A minibinder for an SMP-30/Gluconolactonase/LRE-like protein from Plakobranchus ocellatus

A protein surface built from β-strands poses a double problem. Its backbone amides need hydrogen-bond partners in the correct register, while the side chains between them need neighbours of suitable shape and polarity. Such is the site here, on the SMP-30/Gluconolactonase/LRE-like region domain-containing protein of Plakobranchus ocellatus, whose sequence below may represent a single domain.

Target: MIISLAGSSVEPWYMDITEDGGLVCSTWGDKIARVQVDTRTVAFNKSVPQIEYPCGVAITPDGSILVTDRYNNTLHLVSSQGVWVKQLWSVPSDGDQGGPLRSVSTDGSVCVCVTCSGCVYILDCL

Starting binder, 63 residues: GKKYYVVTVIIRNKKTGKLYEKTQLKELESGGTSSFFIFDDEERPRFSSDNFDYSLEVKRYEQ

Co-folded model of the target and the binder:
Amino acid sequence: MIISLAGSSVEPWYMDITEDGGLVCSTWGDKIARVQVDTRTVAFNKSVPQIEYPCGVAITPDGSILVTDRYNNTLHLVSSQGVWVKQLWSVPSDGDQGGPLRSVSTDGSVCVCVTCSGCVYILDCL
Amino acid sequence: GKKYYVVTVIIRNKKTGKLYEKTQLKELESGGTSSFFIFDDEERPRFSSDNFDYSLEVKRYEQ
Repeated sequence: MIISLAGSSVEPWYMDITEDGGLVCSTWGDKIARVQVDTRTVAFNKSVPQIEYPCGVAITPDGSILVTDRYNNTLHLVSSQGVWVKQLWSVPSDGDQGGPLRSVSTDGSVCVCVTCSGCVYILDCL
Repeated sequence: GKKYYVVTVIIRNKKTGKLYEKTQLKELESGGTSSFFIFDDEERPRFSSDNFDYSLEVKRYEQ
């Protein structure tokens, strides 16, 4: 899906959406974006320097954003305004988990992530 | 204290349409980590494959 806005477009890769139609997505590059779908308004579309290759995204109940970095295999917390808060977790390097982090999801209390190889992690890190 | 979560993972091979789905009940200590593996050994996909879609769902299990 491509979301076209005046003079720009967002090409989402992974995405999550709030009840009020706020969409957060990674792109096919180094940016994450927040878009209000019903008004087609872009709140932000930017790189987060601490996240080299954003992939999976999930929105927490308080509006913060979980983002995986598939290059560094790290999980990050980003504010609702797109400002990096902290790194939450890194895939253990001492196992044969195989492949970069991909998707992330949350119920507000824990995070779940999956790697390309199909290893699923459940994390109490929020 | 310990908490329990139901975690569902769905992986789809975009070229063949084949689905891999697993649901697990996982116990988690405060501050802890738990894990499981969705693929059987003989079906393990190639590392770094963009031919797959990955979706996850987690819900706290109330006893």

All structures are computed, and every effect on binding is a judgement drawn from a modelled interface, not a measurement.

In the starting complex, the binder's third strand pairs with the target strand that carries V120 and I122, and its fourth strand lies along target R102 to D107. Each variant is made from the best design so far and compared with it.

Variant 1. If G32T, F36M and F39Y are applied to the binder, binding is predicted to go down. Positions 32 and 36 keep their backbone hydrogen bonds, but M36, in the third strand, touches only target V120, whereas the phenyl ring covered I122 too. In the following loop, Y39 only grazes target S117 and G118, against which F39 rested. Thinner nonpolar packing is a plausible cause, though no single change can be blamed. None is kept.

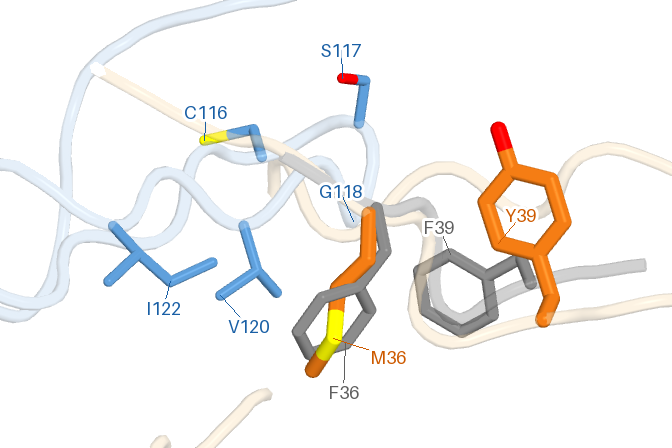
F36M and F39Y near target S117, G118, V120 and I122, with old side chains in gray, new ones in orange and target residues in blue. Dashes in these pictures mark polar contacts in a single prediction; the text counts only contacts that most of the models share.

Variant 2. Upon the changes Y5F, S30K and F52M, the complex is predicted to form far less readily. In the first strand, F5 still rests on target V110 but lacks the hydroxyl that bonded to S109. Binder positions 30 and 52 make only glancing contact, before and after, with target D124 and R102 respectively. The lost hydrogen bond may matter, but its effect is not isolated. The starting design stays.

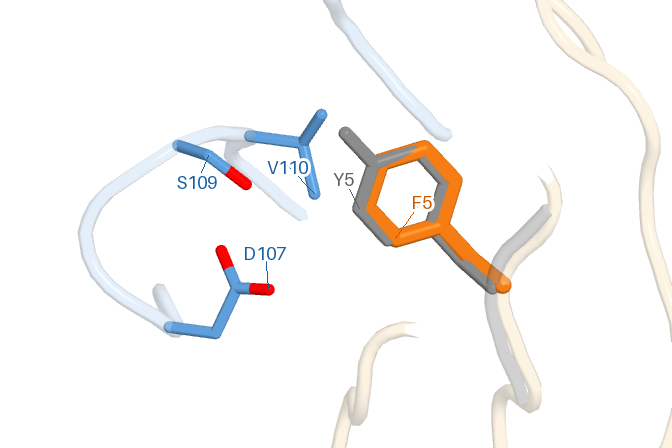
Y5F beside target D107, S109 and V110.

Variant 3. Should the binder carry F37N, its affinity is expected to rise. At the end of the third strand, F37 lay against target S117, G118 and C119, which the smaller asparagine hardly reaches. Meanwhile binder F47 gains contact with target C116, and binder L56 with target V120. A bulky ring at this tight turn may have kept the neighbouring surfaces from settling together. This becomes the best design so far.

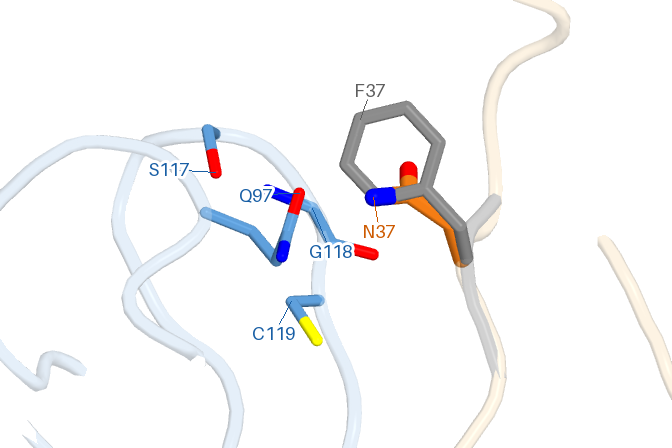
F37N with target Q97, S117, G118 and C119.

Variant 4. Following I38V, predicted binding is essentially unaltered. This loop residue still packs against target G118 and bonds to it backbone to backbone, neither of which appears to need isoleucine's extra carbon. Small packing losses elsewhere carry no evident cost. I38 is retained.

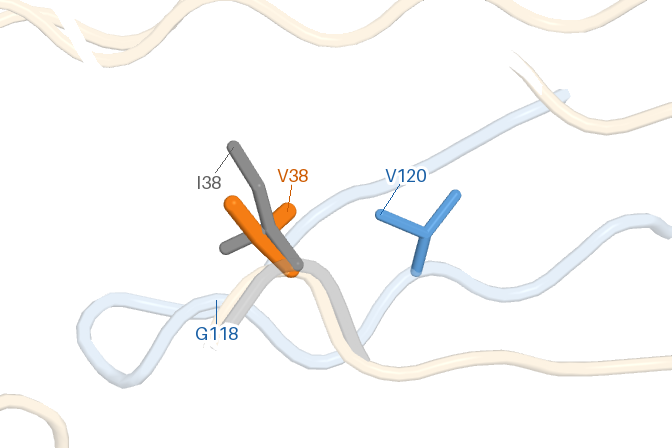
I38V next to target G118 and V120.

Variant 5. If Y5W, V9K and L56M are applied, predicted binding goes down sharply. The model cannot place the binder with confidence, so only the former contacts can be read. Binder Y5 met target S109 and V110, binder V9 touched target V120, and binder L56 sat among target V104, V112, V114 and V120. A charged lysine beside this nonpolar patch is one likely difficulty, although the other changes may contribute. All are discarded.

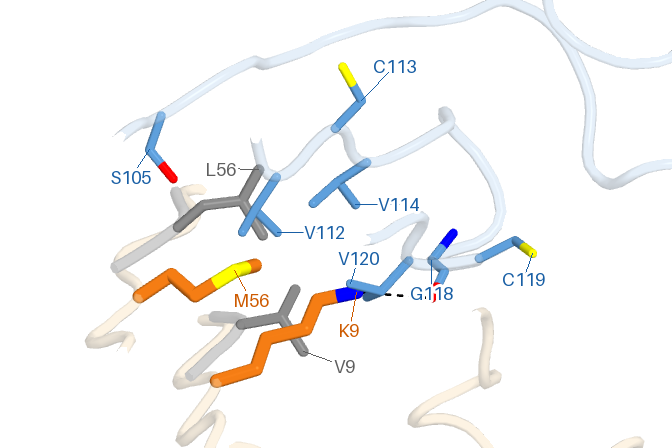
L56M and V9K, with target residues including V112, V114 and V120.

Variant 6. Upon L28Q, the complex is expected to form less readily. Leucine, in the second strand, spanned target I122 and D124. Glutamine keeps contact with I122 and bonds to its backbone but leaves D124, while binder F36 loses I122 and binder F47 loses target C116 and S117. The new hydrogen bonds, here and elsewhere, apparently do not repay the lost packing. L28 stays.

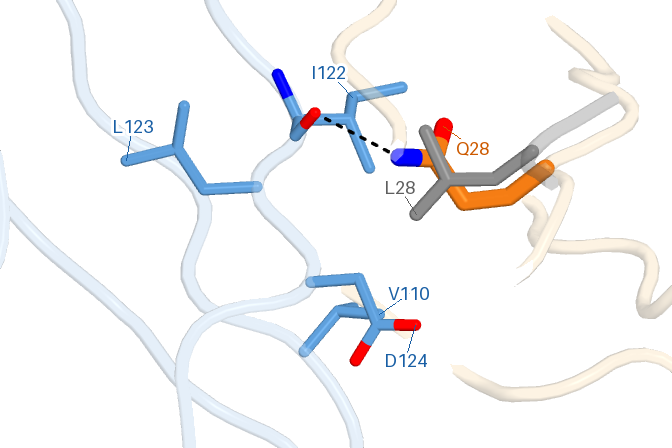
L28Q among target V110, I122, L123 and D124.

Variant 7. Should the binder carry S35A, its predicted affinity holds steady. Either side chain at this third-strand position rests against target Y121, which suggests that the serine hydroxyl contributes little. The change is not adopted.

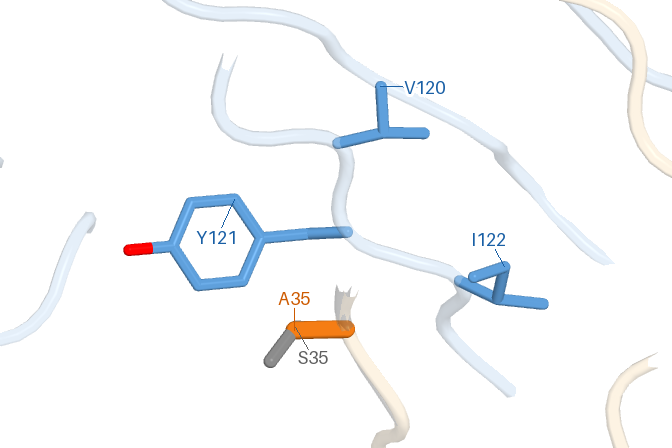
S35A facing target V120, Y121 and I122.

Variant 8. Following E29L, computed binding is about the same. This loop position scarcely meets target D124 with either residue, so removing the negative charge probably relieves little repulsion, and leucine finds nothing to pack against. E29 is kept.

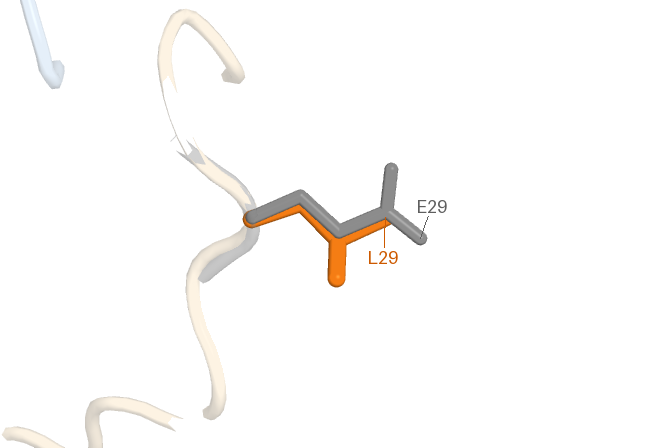
E29L, with no target residue near enough to be drawn.

Variant 9. If Y5H, S34A and Y54H are applied, binding is predicted to fall steeply. No reliable arrangement of the complex emerges. Previously, binder Y5 bonded to target S109, binder S34 paired with target I122, and binder Y54, in the fourth strand, lay across target R102, V114 and C116. Smaller, more polar histidines may fill the tyrosine sites poorly, but the changes cannot be separated. All are dropped.

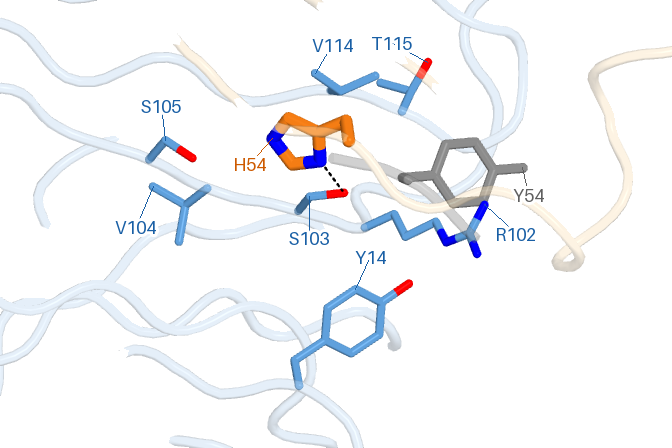
Y54H, with target residues including Y14, R102, S103 and V114.

Variant 10. Upon S30I, the complex is predicted to form about as readily. Like serine, isoleucine in this loop only brushes target D124, so its added nonpolar surface goes unused. Binder S34 and F47 shed some packing without apparent penalty. S30 stays.

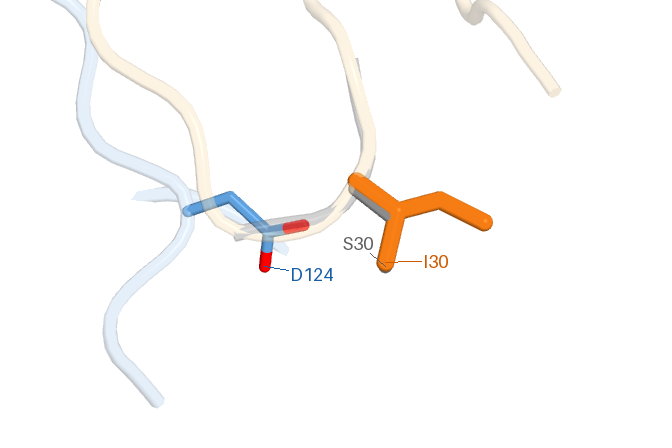
S30I near target D124.

Variant 11. Should the binder carry L28R, F47Y and E57H, its affinity is expected to hold roughly steady. R28 keeps contact with target I122 and forms a salt bridge with D124, a pairing suited to arginine's long stem and charged tip. Y47 gives up packing on target C116 and S117 for a backbone hydrogen bond to R102, while position 57 remains marginal to target S105. Gains and losses may cancel, and nothing is carried forward.

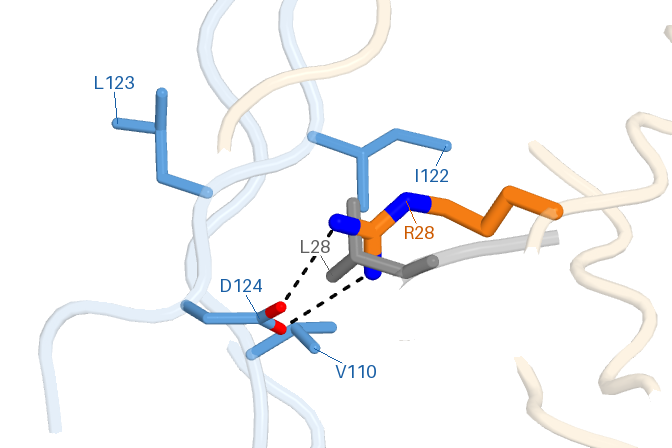
L28R with target V110, I122, L123 and D124.

Variant 12. Following F52Q, predicted binding is greatly reduced, and the model finds no dependable placement for the binder. F52, in the fourth strand, only skimmed target Y14 and R102, so its contacts do not explain the result. The ring may instead support the binder's own fold. F52 is retained.

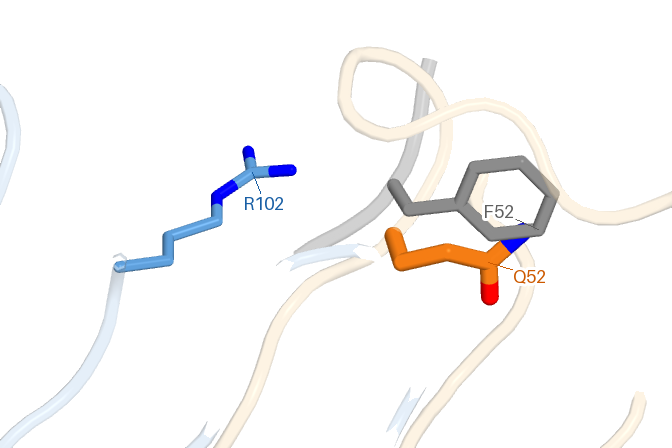
F52Q beside target R102.

Variant 13. If T33V, F39L and Y54F are applied, binding is predicted to go up. V33 rests on target L123 as threonine did, now with a wholly nonpolar side chain, and L39 makes no lasting contact. F54 keeps its packing on target R102, V114 and C116 but cannot make tyrosine's hydrogen bond to the C116 backbone. Binder F47 now pairs with that backbone, and binder R46 bonds to the backbone of target G99, although binder D50 loses its salt bridge to target R102. The loop may be seated better, but the credit belongs to the set, which becomes the best design so far.

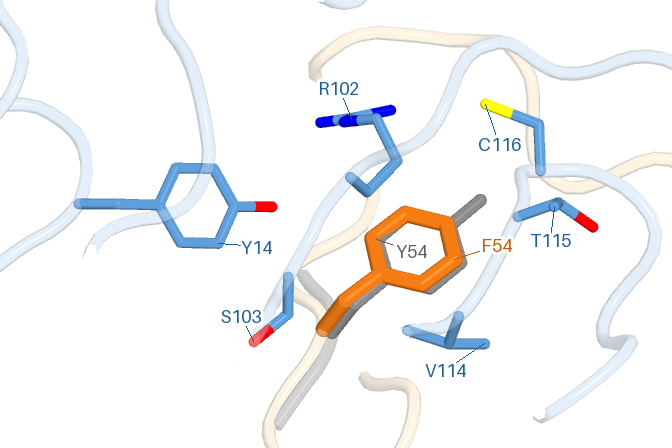
Y54F, with target residues including R102, S103, V114 and C116.

Variant 14. Upon K26W, the complex is expected to form much less readily. The second-strand lysine lay against target I122, whereas with tryptophan the model gives no trustworthy complex. A rigid indole may not fit where a slender, flexible chain did. K26 stays.

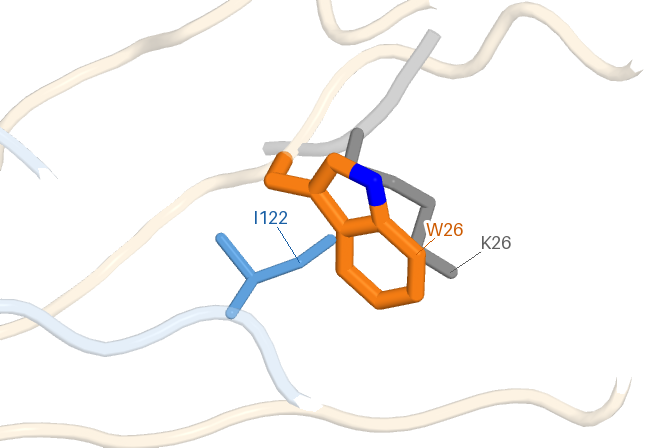
K26W next to target I122.

Variant 15. Should the binder carry K14R, L25V and F47Y, its predicted affinity falls markedly. Positions 14 and 25 have no persistent target contact either way. Y47 loses phenylalanine's backbone pairing with target C116 and nearly all its packing along C116 to G118, and binder Y5 loses its bond to target S109. F47Y was tolerated in variant 11, so any harm from it probably depends on the newly seated loop or the accompanying changes. None is kept.

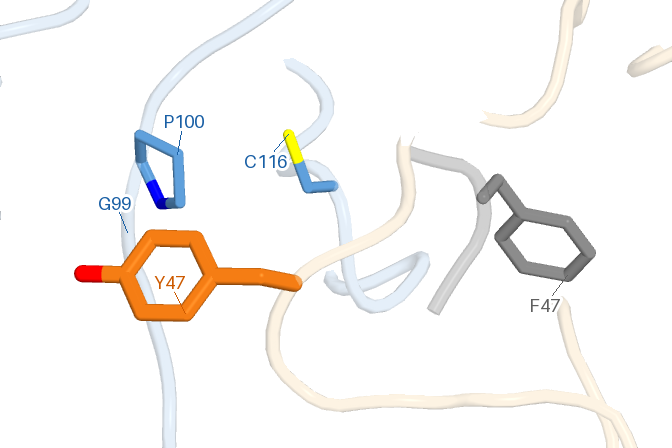
F47Y near target G99, P100 and C116, with the old binder laid onto the new pose.

Variant 16. Following R44V, computed binding is strongly reduced. The loop arginine made only slight contact with target S117, and valine makes none that lasts. However, binder R46 and F47 lose their bonds to the backbones of target G99 and C116, and binder V9 leaves target V120. R44 may therefore act indirectly, by shaping the loop, and it is retained.

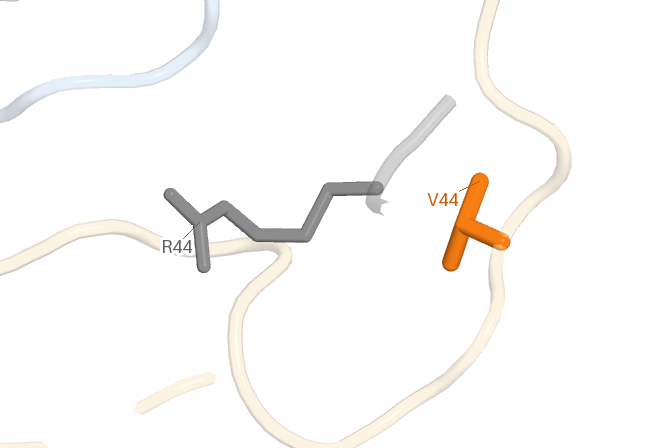
R44V, with the old binder laid onto the new pose and no target residue within drawing range.

Variant 17. If K14R alone is applied, predicted binding stays flat. Neither basic residue in this loop holds a contact with the target, and the result suggests that the loss in variant 15 involves its other changes. K14 stays.

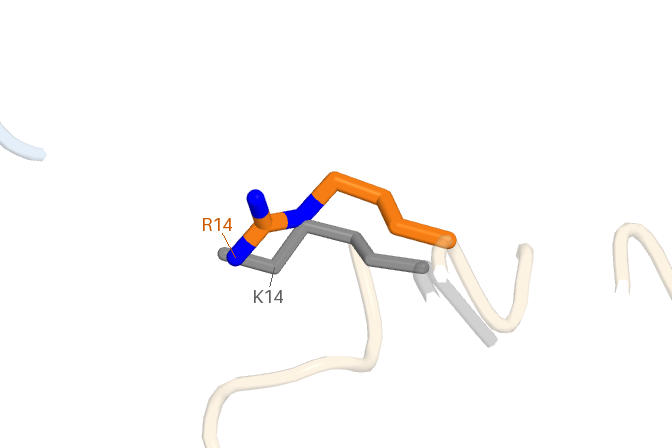
K14R, with no target residue close enough to show.

Variant 18. Upon K14R, L28V and S35P, the complex is predicted to form less readily. R14 now touches target W28, but the shorter V28 reaches only target I122, where leucine also met V110 and D124. P35 still contacts target Y121, yet proline generally distorts a strand, and neighbouring binder S34 loses its packing on target I122. Since K14R alone is neutral, suspicion falls on the other two. The set is dropped.

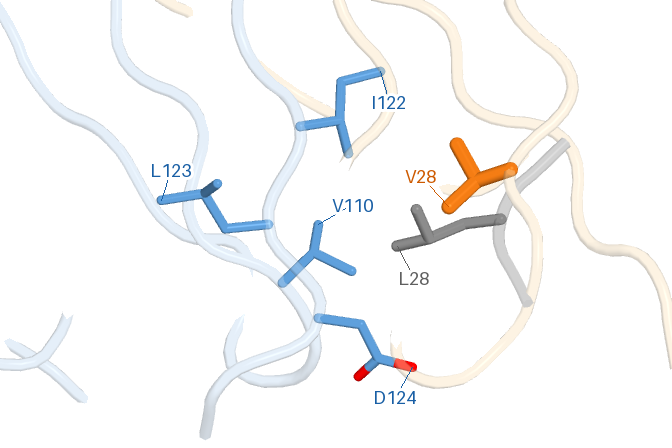
L28V among target V110, I122, L123 and D124.

The best design overall is variant 13, which carries T33V, F37N, F39L and Y54F. Its interface is modelled with confidence, and it is predicted to bind far better than the starting design.

Final binder: GKKYYVVTVIIRNKKTGKLYEKTQLKELESGGVSSFNILDDEERPRFSSDNFDFSLEVKRYEQ

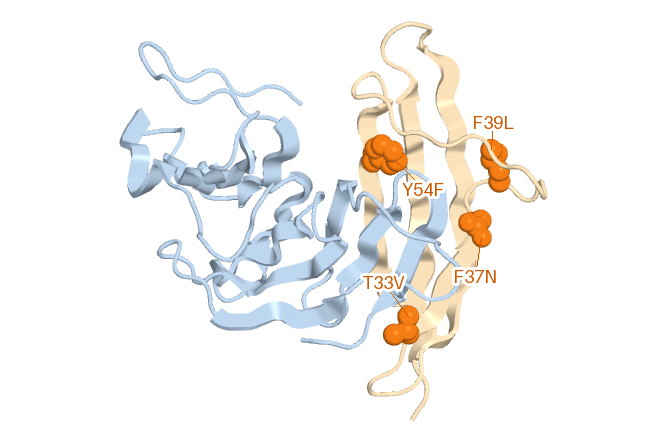
The whole final complex, with the target in pale blue, the binder in pale orange and side chains that differ from the start as orange spheres.

For this target, the predictions favor a binder that pairs its backbone, through positions 32, 34, 36 and 38, with target D124, I122, V120 and G118. Nonpolar side chains cover the adjoining surface: binder V7, V9, F36, L56 and V58 over the target's valines, F54 against target R102, V114 and C116, and F47 along target C116 to G118. Binder position 28 seems to need a side chain that reaches both target I122 and D124, as leucine and arginine do. Tyrosine at binder position 5 is worth keeping for its bond to target S109, although it was never changed alone.

Elsewhere on the binder, the predictions prefer the small, polar asparagine to phenylalanine at 37, and allow some freedom at 14, 29, 30, 35 and 38. They argue against tryptophan at 26, glutamine at 28 or 52 and valine at 44, and less directly against lysine at 9 and proline at 35. R44 and F52 are best preserved, however little of the target their side chains appear to touch.